Side-chain replacements in a minibinder against bacterial N-acetylglutamate synthase

Target, N-acetylglutamate synthase (possibly a single domain of it): MNYQGKSFRPISNSDNGETSEETLFHYQQEGNILTCEYAGGKIIKGHLIGLVDREGKINMRYHQVNTSGELMTGICHSVPEKMENGKIRLHETWQWTSGDQSKGNSVLEEI

Starting binder, 93 residues: SNFSYSIDDNGLILSSDLFTFMHYLLFNDEDFGKEFARLFQAGDDEGAIRLQFKYFKKQFSEIEEDVLWKSVKRMFEEKKGVIGDLVDIYLAQ

The site consists mainly of target strands. Helix 1 of the binder lies against target E81, M83, R89, H91, T93 and N105 and the loop residue E84, while helix 4 meets target K57, H77, V79, E81, K82 and T93. All structures and outcomes come from calculation, and none has been measured experimentally. Each design is made from, and compared with, the current lead, which at first is the starting binder.

The first design makes the replacement D85R in helix 4. Binder D85 rests against target K57 and V79 and forms a salt bridge with K57, although it also lies near the like-charged target E55. The design is a far poorer predicted binder, with no reliable bound structure. Placing a positive charge beside K57 probably costs more than relieving the repulsion from E55 returns.

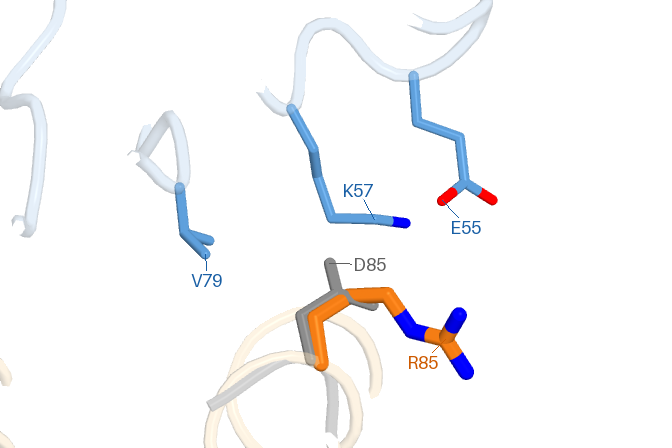
D85R overlaid on the earlier design's pose near target E55, K57 and V79, with the old side chain gray, the new one orange and target residues blue. Each close-up shows one of several predicted models, with close polar atoms joined by dashes; some don't hold up in repeat predictions, and the text doesn't count them.

T20L alters a helix 1 threonine that hydrogen-bonds to target R89. The result is a far better predicted binder and becomes the current lead. Leucine packs against target I11, R89 and V107. This nonpolar burial appears to outweigh the lost hydrogen bond and other losses: the salt bridge from binder D17 to target R89, the hydrogen bond from binder N28 to target N105, and the contact of binder F27 with target T93.

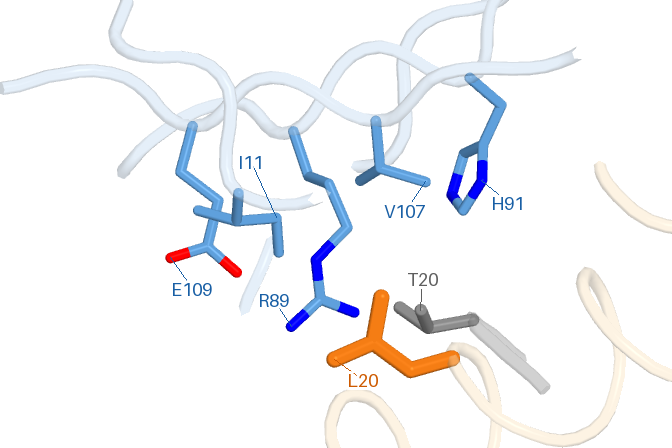
T20L with target I11, R89, H91, V107 and E109.

L20A shortens the leucine lying on target I11, R89 and V107. It gives a much poorer predicted binder. Alanine only grazes R89, which suggests that the position needs enough length to reach the hydrophobic patch.

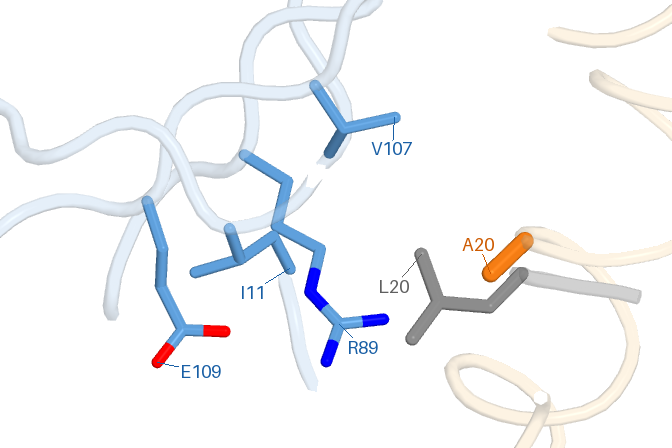
L20A with target I11, R89, V107 and E109.

L20F puts an aromatic ring in place of the same leucine. This design is a poorer predicted binder. Phenylalanine keeps target V107 and reaches S12, but leaves I11 and R89. Elsewhere, binder F27 moves from target N105 to T93, and binder I89 gains target H77. The flat ring seems to fit the patch less well than leucine does.

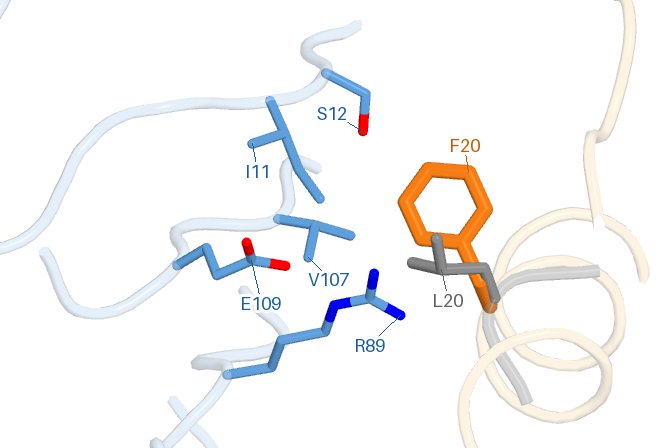
L20F with target I11, S12, R89, V107 and E109.

In H23F, the replaced helix 1 histidine both stacks against and hydrogen-bonds to target H91. The outcome is a far poorer predicted binder for which no dependable complex emerges. Phenylalanine is larger and cannot make the hydrogen bond, and either difference could be responsible.

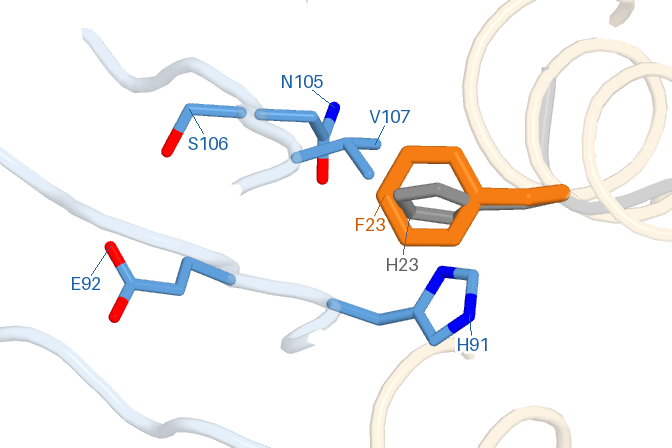
H23F overlaid on the earlier design's pose, with target H91, N105 and V107.

L20I exchanges the leucine on target I11, R89 and V107 for its isomer. A poorer predicted binder results. Isoleucine touches only R89, and the return of the binder's D17 salt bridge and of contacts from its F27 and I89 does not compensate. Branching next to the backbone probably keeps it from reaching I11 and V107. L20 stays.

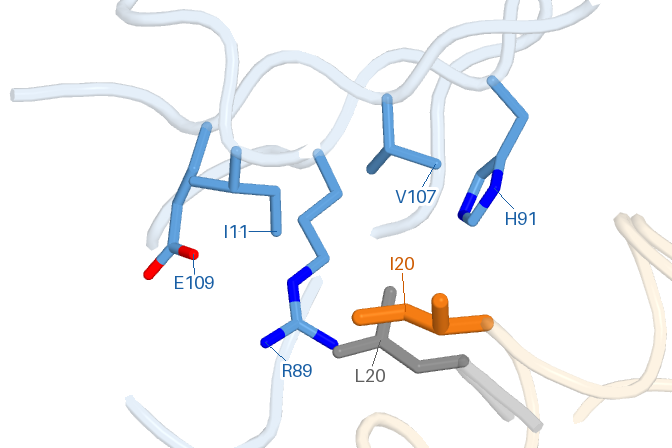
L20I with target I11, R89, H91, V107 and E109.

F19Y adds a hydroxyl to a helix 1 ring that sits against target E81 and H91. The design is a much poorer predicted binder, and its placement on the target is uncertain. There may be no room for the hydroxyl, though no contacts are available to confirm this.

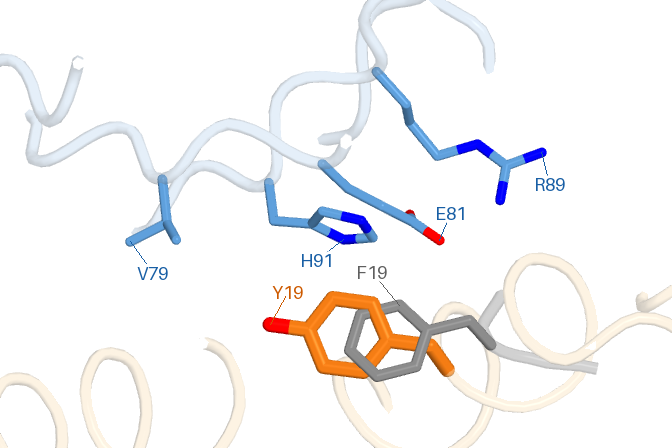
F19Y with target V79, E81, R89 and H91.

F19M swaps that ring, on target E81 and H91, for an unbranched chain. This yields a better predicted binder, which takes over as the current lead. Methionine keeps only the E81 contact, while binder V82 now also meets target E81 and binder F27 regains target T93. A slimmer, flexible side chain may let both helices settle closer to the target.

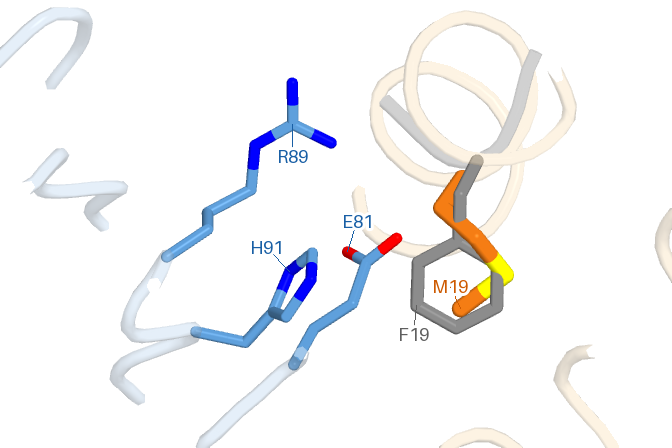
F19M with target E81, R89 and H91.

M19L introduces a branch where methionine lies along target E81. It is a poorer predicted binder. Leucine touches both E81 and H91, as phenylalanine did, so reaching H91 from here brings no evident benefit. Methionine's flexibility probably suits the space better, and it is retained.

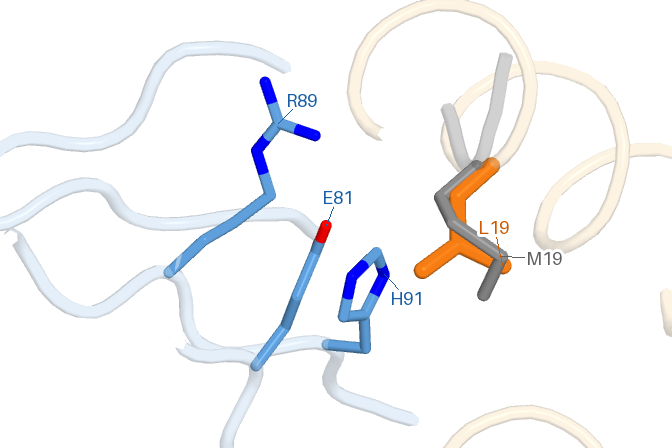
M19L with target E81, R89 and H91.

F27S removes a helix 1 ring that covers target T93 and N105. The design is an essentially equivalent predicted binder and is not carried forward. Serine still meets N105, and binder H23 gains a hydrogen bond to target T93. Either the ring contributes little or the new bond offsets its loss.

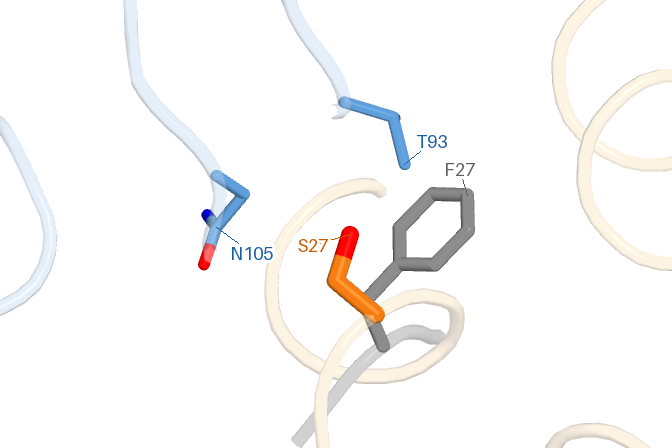
F27S with target T93 and N105.

L14Y changes a binder loop residue that leans on target E84. As a predicted binder it is on a par with the current lead, which stands. Tyrosine makes the same contact, suggesting room for different side chains at this edge of the site.

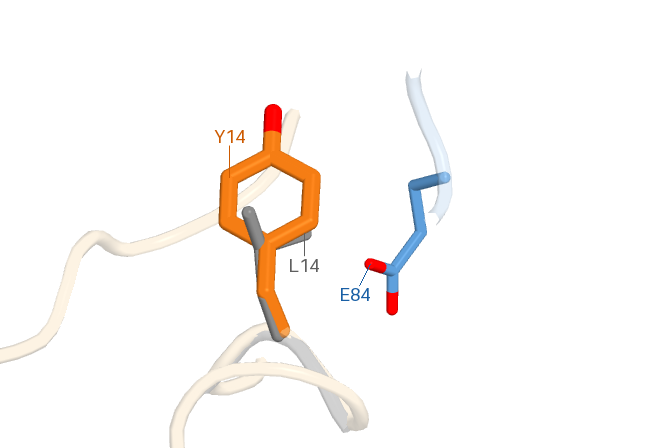
L14Y with target E84.

H23T places a smaller polar residue at the histidine that packs and hydrogen-bonds with target H91. It is neither a better nor a poorer predicted binder, and H23 is kept. Threonine preserves both interactions. Taken with H23F, this points to a need for a modestly sized hydrogen-bonding partner rather than a ring.

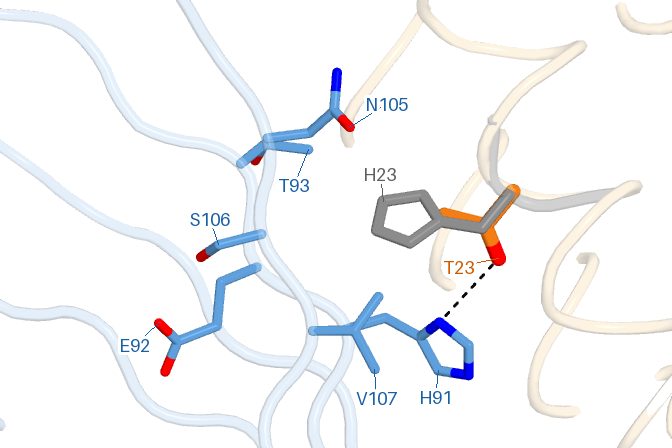
H23T with target H91, T93, N105 and V107.

S15K changes a serine at the start of helix 1 whose backbone hydrogen-bonds to target E84. The replacement produces a poorer predicted binder. Lysine keeps that bond and packs on E84, and binder E78 no longer lies near this like charge, so the contacts do not explain the decline. One possibility is that serine caps the helix better.

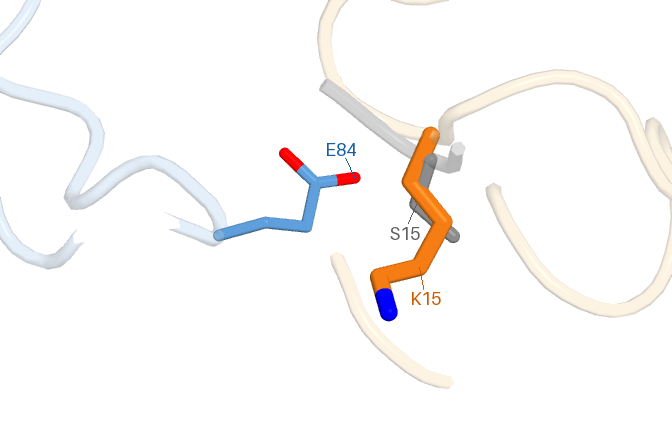
S15K with target E84.

E64D shortens a binder loop residue that has no consistent contact with the target. The design is a comparable predicted binder and is not adopted. Aspartate also stays clear of the target and preserves the charge, which probably accounts for the lack of effect.

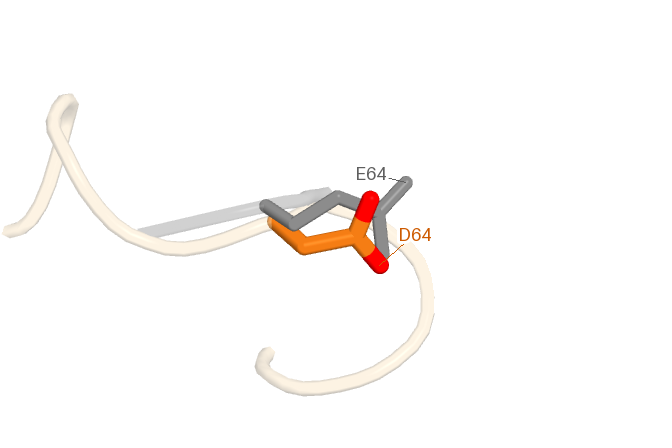
E64D, with no target residue near enough to be drawn.

I89S puts a small polar residue in helix 4, where isoleucine packs against target H77 and T93. This design is a better predicted binder and is the new current lead. Serine only brushes target H77, V79 and T93. However, binder Q93 now packs on target K103 and forms a backbone hydrogen bond with it, and binder H23 reaches target V107. Removing bulk seems to let the end of the binder approach the target.

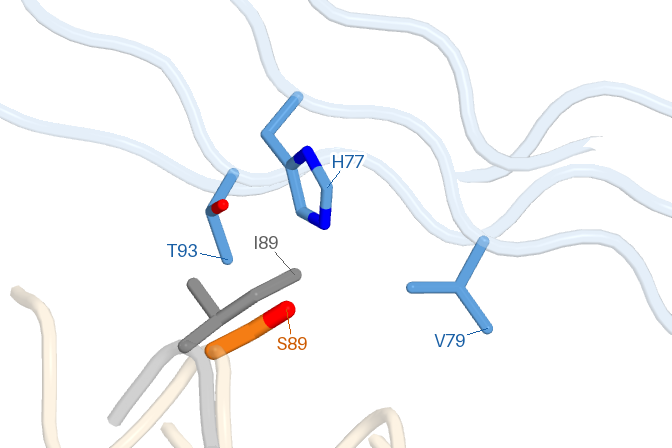
I89S with target H77, V79 and T93.

D85L substitutes a nonpolar residue for the aspartate that touches target V79 and pairs with K57 near E55. It makes a far poorer predicted binder. Leucine still packs on K57 and V79, but the salt bridge is gone, as are the contacts of binder Q93 with target K103. With D85R, this implies that the negative charge matters and packing alone is insufficient.

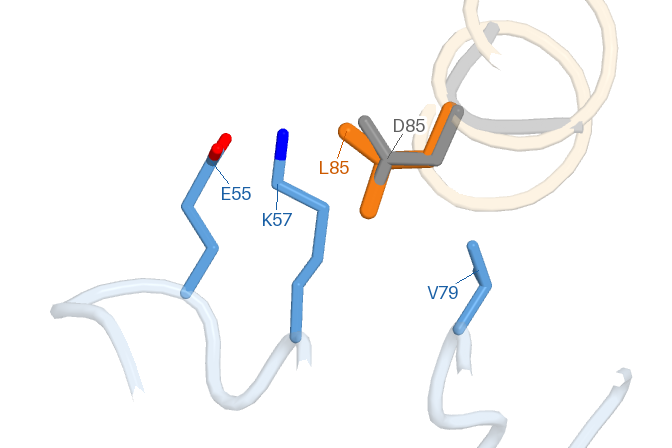
D85L with target E55, K57 and V79.

L86Q makes polar a helix 4 residue that lies on target V79 and H91. The design is a poorer predicted binder. Glutamine holds H91 but loses V79, probably because an amide is a poor partner for a hydrophobic valine.

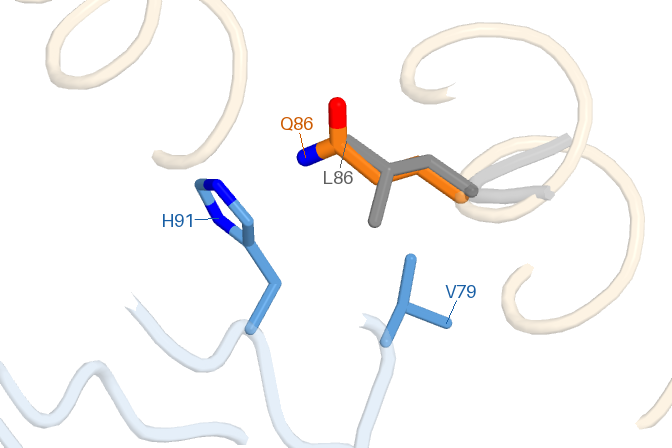
L86Q with target V79 and H91.

M19W installs an indole in place of the methionine on target E81. The result is a much poorer predicted binder with no well-defined binding mode. Together with F19Y, it suggests that this space cannot take a ring larger than phenylalanine's.

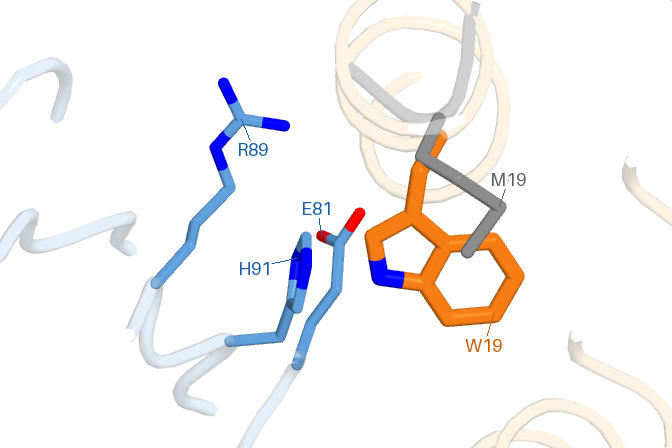
M19W with target E81, R89 and H91.

The best design overall carries T20L, F19M and I89S. It is a far better predicted binder than the starting sequence, and its interface is modelled with confidence.

Final binder: SNFSYSIDDNGLILSSDLMLFMHYLLFNDEDFGKEFARLFQAGDDEGAIRLQFKYFKKQFSEIEEDVLWKSVKRMFEEKKGVIGDLVDSYLAQ

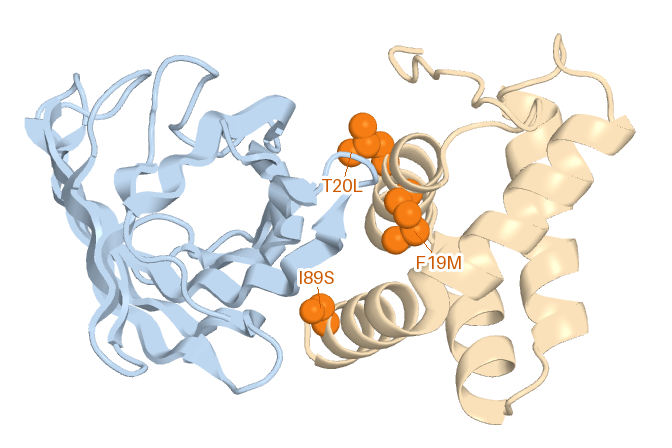
The final complex, with the target pale blue, the binder pale orange and side chains that differ from the start as orange spheres.

The predictions favor nonpolar side chains of well-matched shape, supported by specific polar pairings. Binder position 20 does best with leucine on the patch around target I11, R89 and V107; alanine, threonine, isoleucine and phenylalanine all fall short. Position 19 prefers a flexible methionine against target E81, and tyrosine and tryptophan are to be avoided. Position 23 needs a hydrogen-bond partner for target H91, with histidine and threonine both serving where phenylalanine does not.

In helix 4, the predictions favor aspartate at position 85 opposite target K57, leucine at 86 on target V79, and a small serine at 89, which appears to let binder Q93 reach target K103. Arginine or leucine at 85 and glutamine at 86 weaken predicted binding, as does lysine in place of S15. The binder's S16 bonds to target E84 and R89 and its K79 salt bridge to target E81 remain in the final model but are untested, while positions 14, 27 and 64 tolerate the replacements tried.